# Refining a minibinder against an archaeal AsnC/Lrp protein

The target is a transcription regulator AsnC/Lrp ligand binding domain-containing protein from unclassified Theionarchaea, possibly a single domain of it.

Target sequence: MRAEDVQSARKQLEKIEYVMASYELMSRLNIAVIVEVESEQALFEFLELKVRTIPGIKETKTHVIQNGIAF

Starting binder: SPPDRIYVIDADGRVVPLTPEYREAARRRGRRLYYVEIRREDGEPLVDDGPPVLVDVRVSRARAERIARAFRRRLAAQ

Predicted starting complex, target first:
């Protein structure tokens, strides 16, 4: 894994208006983002059009942040 | 699982924690919040074995400011 590739992917995602925060996952050399969108369809479009199009992305795992759920 | 301490930029451009109150306010605006973990080809497989360690947090203040300006313009036009 290359640190430059992680930062490049983060910079690309951070340009997107509804991406609220970007993180590096140090223990797993992966990325996390928080997104605020109006629907599950909008989330799906973000994943397919903005995430999976970045070279080197293999999988995603999404968690719904709901009222009353501890994180 | 999502981490315990997540920070976002609110409509006023402030860096705030992602509290239950923030989540409820987003829901009332018709918005949903998602935490997305993204694995690179050279990264470890994504597993659900506890809260991740987050480093190098970045928050887009410029985008938050643009959103806040647009919102204020809409209110002023009413």
């Amino acid at each position: 894994m290359r640190a430059e590739d992680v930062q490049s992917a983060r910079k690309q995602l951070e340009k997107i208006e509804y991406v609220m925060a970007s993180y590096e996952l140090m223990s797993r050399l992966n990325i996390a983002v928080i997104v605020e969108v109006e629907s599950e369809q909008a989330l799906f479009e973000f994943l397919e059009l903005k995430v999976r199009t970045i070279p080197g992305i293999k999988e995603t795992k999404t968690h719904v942040i709901q009222n009353g759920i501890a994180f | 699982s999502p981490p315990d301490r997540i920070y976002v930029i609110d409509a006023d451009g402030r860096v705030v924690p992602l509290t239950p109150e923030y989540r409820e306010a987003a829901r009332r605006r018709g918005r949903r919040l998602y935490y997305v973990e993204i694995r690179r080809e050279d990264g470890e497989p994504l597993v659900d074995d506890g809260p991740p360690v987050l480093v190098d947090v970045r928050v887009s203040r410029a985008r938050a400011e643009r959103i806040a300006r647009a919102f204020r313009r809409r209110l002023a036009a009413q």

All structures and binding effects here are model predictions, and experiments might show something different.

## The central strand and its flanks

The first design, P2R/I38F, was computed to be unfavorable. Binder Pro2 had rested on target His63 and Phe71, while Ile38, in the binder's central third strand, sat among target Ile31, Val51, Ile57 and Thr60. A rigid aromatic ring may have crowded that largely hydrophobic pocket, but the variant could not be placed reliably, and either substitution could have been responsible.

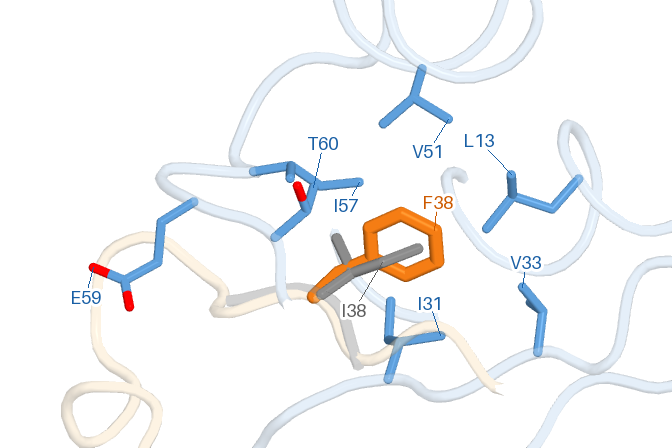
I38F near target Ile31, Val51, Ile57 and Thr60, with the old side chain gray, the new one orange and target residues blue. The close-ups each come from a single predicted structure, whose polar contacts are dashed; the description keeps to bonds found in a majority of the models.

With I9L/V36L, computed binding went down sharply. Binder Ile9 had only grazed target Met20, whereas Val36 shared backbone hydrogen bonding with target Val33. No dependable complex emerged. Both substitutions removed β-branched side chains, which suit strands, so weakened strand pairing was one possible cause.

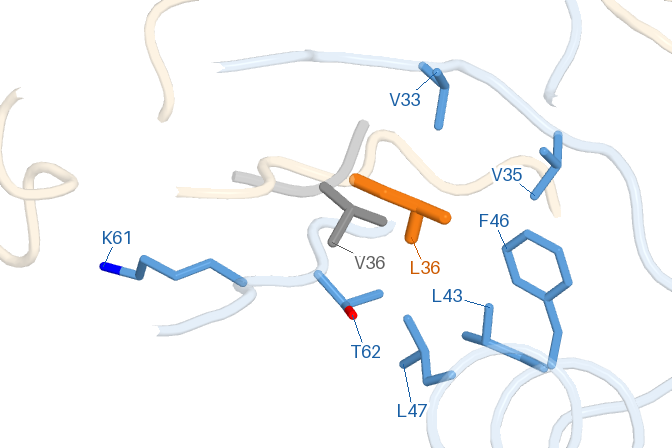
V36L near target Val33, Val35, Leu43 and Thr62.

G43Y/L46H left computed binding about the same. In a binder loop, Tyr43 settled against target Arg28, which glycine had hardly reached. The more polar His46 lost leucine's packing on target Glu59, Thr60 and Lys61, along with a backbone hydrogen bond to Glu59. Gain and loss may have offset each other, and the starting design remained the baseline.

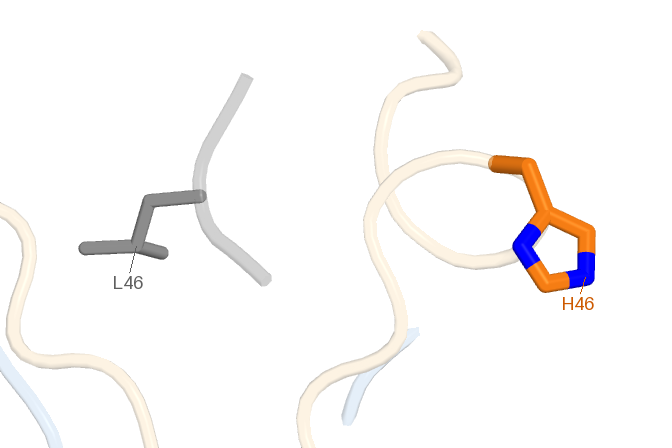
L46H with the old binder laid onto the new pose, where no target residue is close enough to be drawn.

I6V/E41Y was also computed to be neutral and was not kept. In the binder's first strand, the smaller Val6 still touched target Ile34 but exchanged Tyr23 for Phe71. Binder Tyr41 preserved glutamate's backbone hydrogen bonding with target Gly56 and added packing on Lys58, without evident benefit.

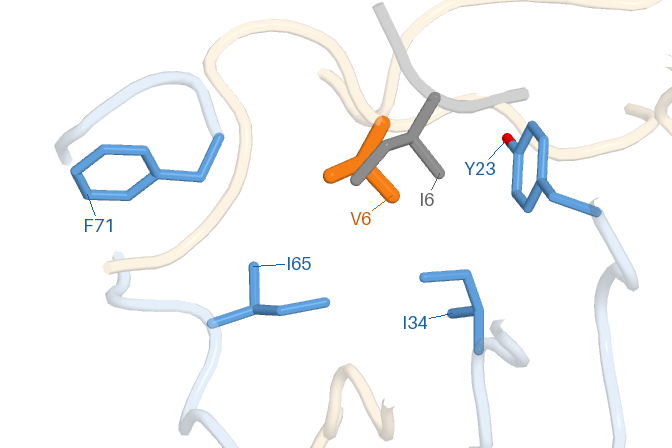
I6V near target Tyr23, Ile34, Ile65 and Phe71.

## The sites at target Ala70 and Glu38

D4K/R32P was computed to be strongly favorable and became the baseline. Binder Asp4 had made no lasting contact, but Lys4 paired its backbone with target Ala70. Just before the central strand, Pro32 retained arginine's backbone hydrogen bonding with target Val37 and added packing on Glu38. Meanwhile, binder Ile6 left target Ile34, and binder Tyr7 lost its hydrogen bond to target Tyr23. The first strand had apparently found a new position, and proline may have stiffened its own loop, though their shares of the gain were unclear.

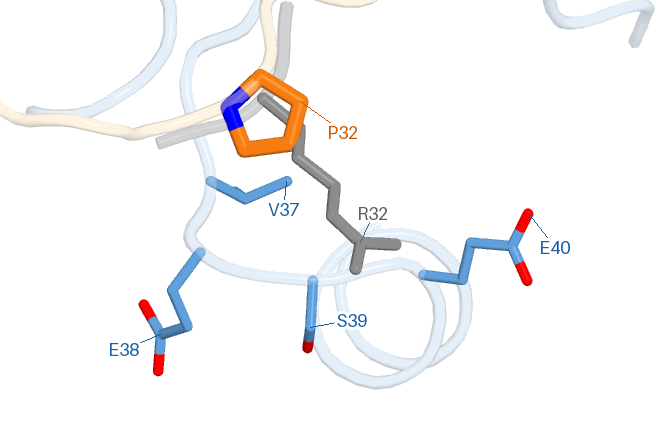
R32P near target Val37, Glu38, Ser39 and Glu40.

Computed binding went down steeply for P32G/E65R. Binder Gly32 kept the backbone link to target Val37 but had no side chain to rest on Glu38. In the binder's second helix, Glu65 had packed on target Met26, and arginine made no steady contact. A looser loop, the lost helix contact or both could have explained the drop.

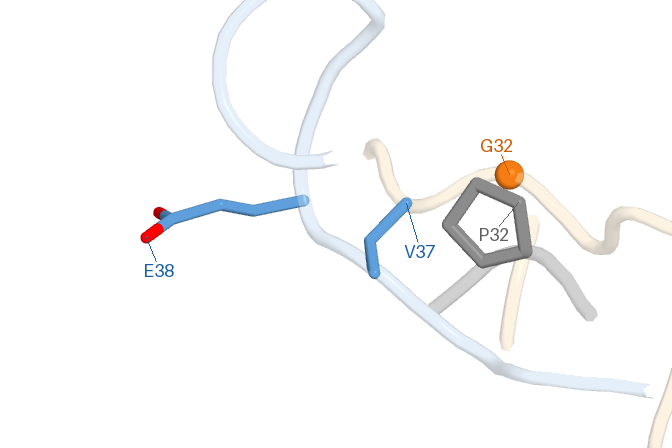
P32G near target Val37 and Glu38.

## Around target Met26 and Asn30

P52A/V53S was computed to be highly unfavorable, and its binding arrangement was uncertain. In the binder's fourth strand, Pro52 had just brushed target Leu25, while Val53 both paired with the backbone of target Met26 and packed against it. Small, polar serine would offer methionine less hydrophobic surface, although its effect was not separated from alanine's.

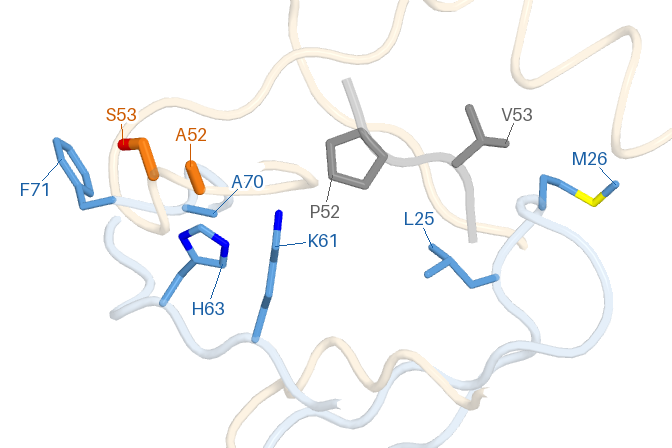
P52A/V53S laid onto the earlier design's pose, near target Leu25 and Met26.

L46A/A64T also sent computed binding far down, leaving no trustworthy model of the complex. Binder Leu46 had covered target Glu59, Thr60 and Lys61, and binder Ala64 had touched target Met26. Alanine would cover less, and branched threonine is a poorer helix former than the alanine it replaced. Since His46 had shed its contacts without a net penalty in another pairing, the loss of leucine could not simply be blamed.

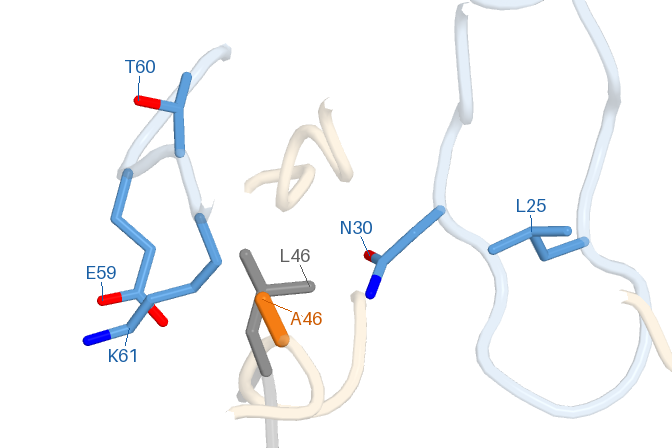
L46A near target Glu59, Thr60 and Lys61.

R40P alone was computed to be favorable. At the end of the binder's central strand, Arg40 had packed on target Asp5 and Val6 and made a backbone hydrogen bond to Asn30. Proline gave up that bond and Asp5 but nestled among target Met1, Val6, Leu29 and Asn30. Binder Glu44 and Arg61 also gained hydrogen bonds to the target backbone at Arg28 and Met26, respectively. A compact nonpolar ring seemed to suit this mostly hydrophobic corner, and it joined the baseline.

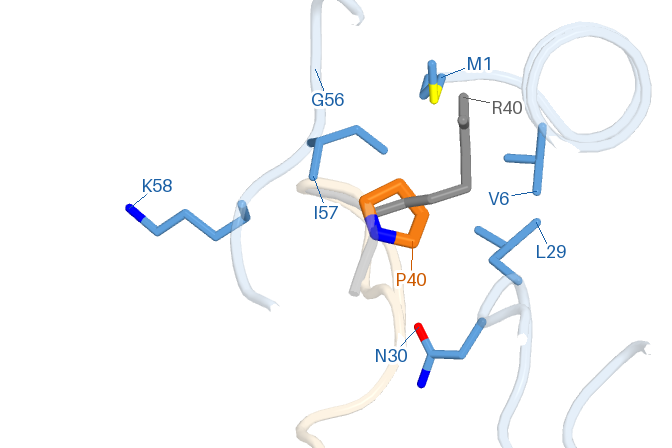
R40P near target Met1, Val6, Leu29 and Asn30.

## The binder's first strand and second helix

Computed binding went down with K4E. The backbone pairing between binder position 4 and target Ala70 disappeared, and binder Ile6 lost both its packing on target Ile65 and Ala70 and its backbone pairing with Gly68. Neither aspartate nor glutamate had held Ala70, which suggested that negative charge disfavored this strand placement. The contacts did not reveal why.

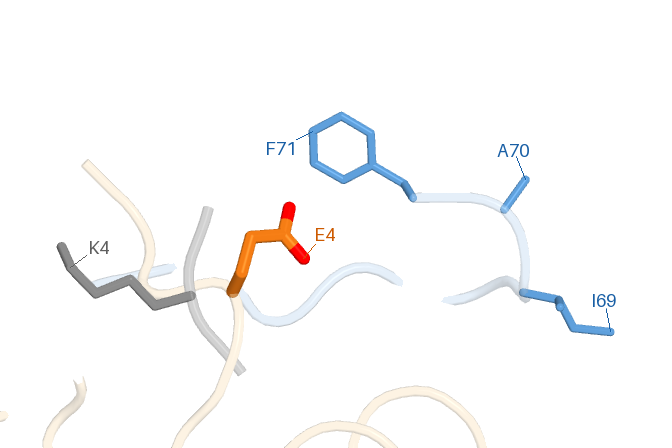
K4E near target Ile69, Ala70 and Phe71.

L18R/R61K was computed to be very unfavorable, with no reliable placement on the target. Binder Leu18 had packed on target Tyr23. Binder Arg61, in the second helix, had formed a salt bridge with target Glu24 and hydrogen bonds to the backbone of Leu25 and Met26. Lysine keeps the charge but lacks arginine's broad hydrogen-bonding head, while Arg18 put charge at a nonpolar contact. Either might have mattered.

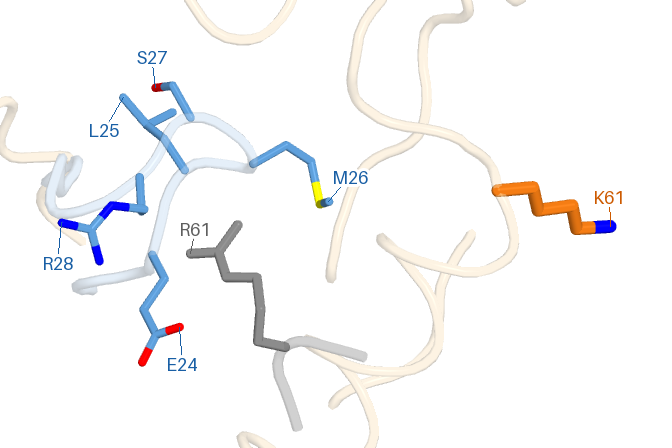
R61K laid onto the earlier design's pose, near target Glu24, Leu25 and Met26.

For K4P/I6R, computed binding again went far down and the complex was poorly defined. Binder Lys4 and Ile6 had paired with the backbone of target Ala70 and Gly68, respectively. Proline lacks the amide hydrogen that strand pairing often needs, and arginine brought charge to where isoleucine had packed on target Ile65 and Ala70. Both were plausible liabilities.

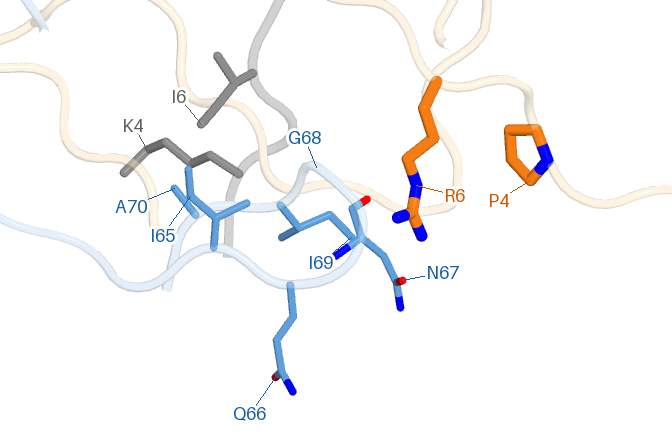
K4P/I6R laid onto the earlier design's pose, near target Ile65, Gly68 and Ala70.

I6H by itself was computed to be strongly unfavorable, and it too could not be positioned with confidence. A polar ring was probably a poor replacement for binder Ile6 against target Ile65 and Ala70. Valine had been tolerated, albeit in the earlier arrangement and alongside E41Y, so the position appeared to prefer a β-branched hydrophobic residue.

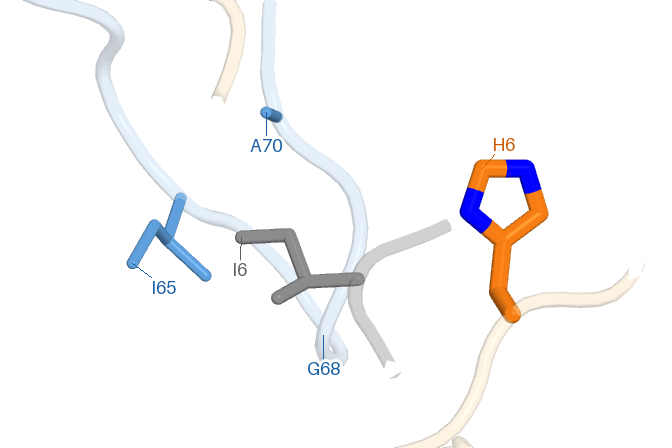
I6H laid onto the earlier design's pose, near target Ile65, Gly68 and Ala70.

## Around target Asn67, Lys61 and His63

Computed binding went up with R23E/L46F, and both substitutions entered the baseline. In the binder's first helix, Arg23 had merely leaned on target Asn67, whereas glutamate packed on Gln66 and hydrogen-bonded to the Asn67 backbone, as a carboxylate can with an exposed amide. Binder Phe46 covered target Glu59, Thr60 and Lys61 as leucine had, but lost the Asn30 contact and a backbone hydrogen bond to Lys61.

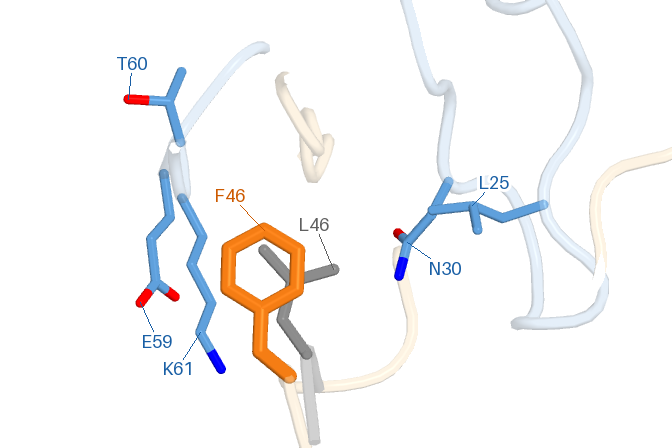
L46F near target Asn30, Glu59, Thr60 and Lys61.

The reversion F46L made little difference to computed binding, so phenylalanine stayed. Binder Leu46 packed on the same target stretch and recovered the backbone hydrogen bond to Lys61. With the two residues roughly interchangeable, the preceding gain most likely came from R23E.

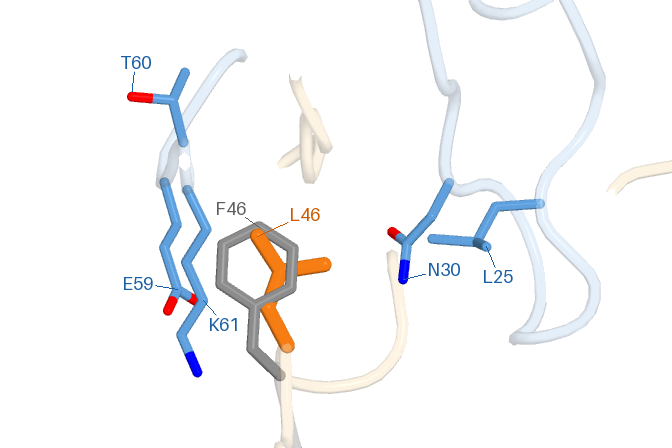
F46L near target Glu59, Thr60 and Lys61.

Y35L/P52V was computed to be favorable and was carried forward. In the central strand, binder Leu35 kept tyrosine's backbone pairing with target His63 and its packing on His63 and Ile65, but no longer reached Ala32. Binder Val52 lightly touched target Ala70 instead of Leu25. Binder Ile6 gained packing on target Gly68 and Ile69, while binder Val53 lost its backbone pairing with target Met26. The smaller leucine may have let the first strand settle closer, but the contacts did not single out a cause.

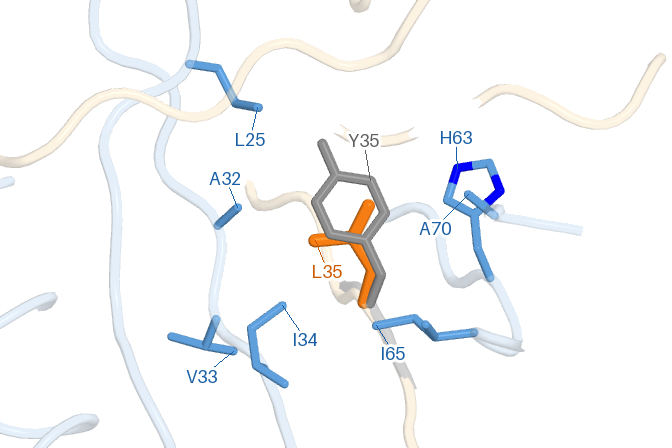
Y35L near target Ala32, His63 and Ile65.

## The resulting interface

The best design carried D4K/R23E/R32P/Y35L/R40P/L46F/P52V. Its computed binding was far above that of the start, and its interface was predicted with confidence.

Final binder: SPPKRIYVIDADGRVVPLTPEYEEAARRRGRPLYLVEIRPEDGEPFVDDGPVVLVDVRVSRARAERIARAFRRRLAAQ

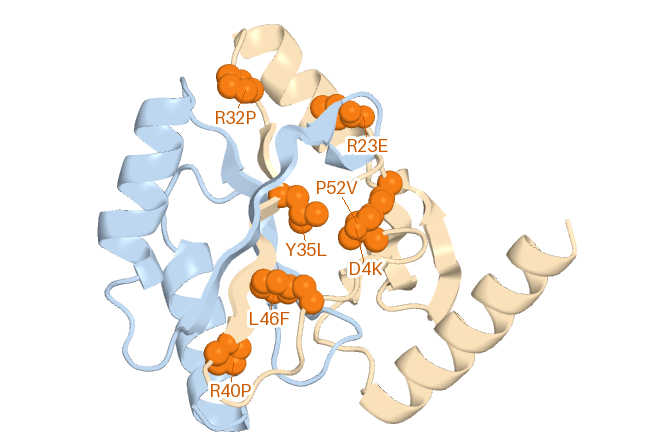
The whole final complex, with the target pale blue, the binder pale orange and side chains that differ from the start shown as orange spheres.

The predictions favored a central binder strand, residues 33 to 39, paired with the target backbone along Ile31 to Val35 and Lys58 to Ile65. It carried Leu35 against target His63 and Ile65, with β-branched Val36 and Ile38 on hydrophobic target residues. Proline suited both ends, at position 32 beside target Glu38 and especially at 40 beside target Val6 and Leu29.

Near the target's C-terminus, the models preferred lysine over an acidic residue at binder position 4, a branched hydrophobic side chain at 6 and probably glutamate at 23. Position 46 accepted leucine or phenylalanine. Around target Met26, they supported keeping binder Val53, Arg61, Ala64 and Glu65, though each was changed only as part of a pair.

The clearest substitutions to avoid were K4E and I6H. Paired designs also argued, less directly, against proline at binder position 4, arginine at 6 or 18, glycine at 32, alanine at 46 and larger side chains at 36 or 38.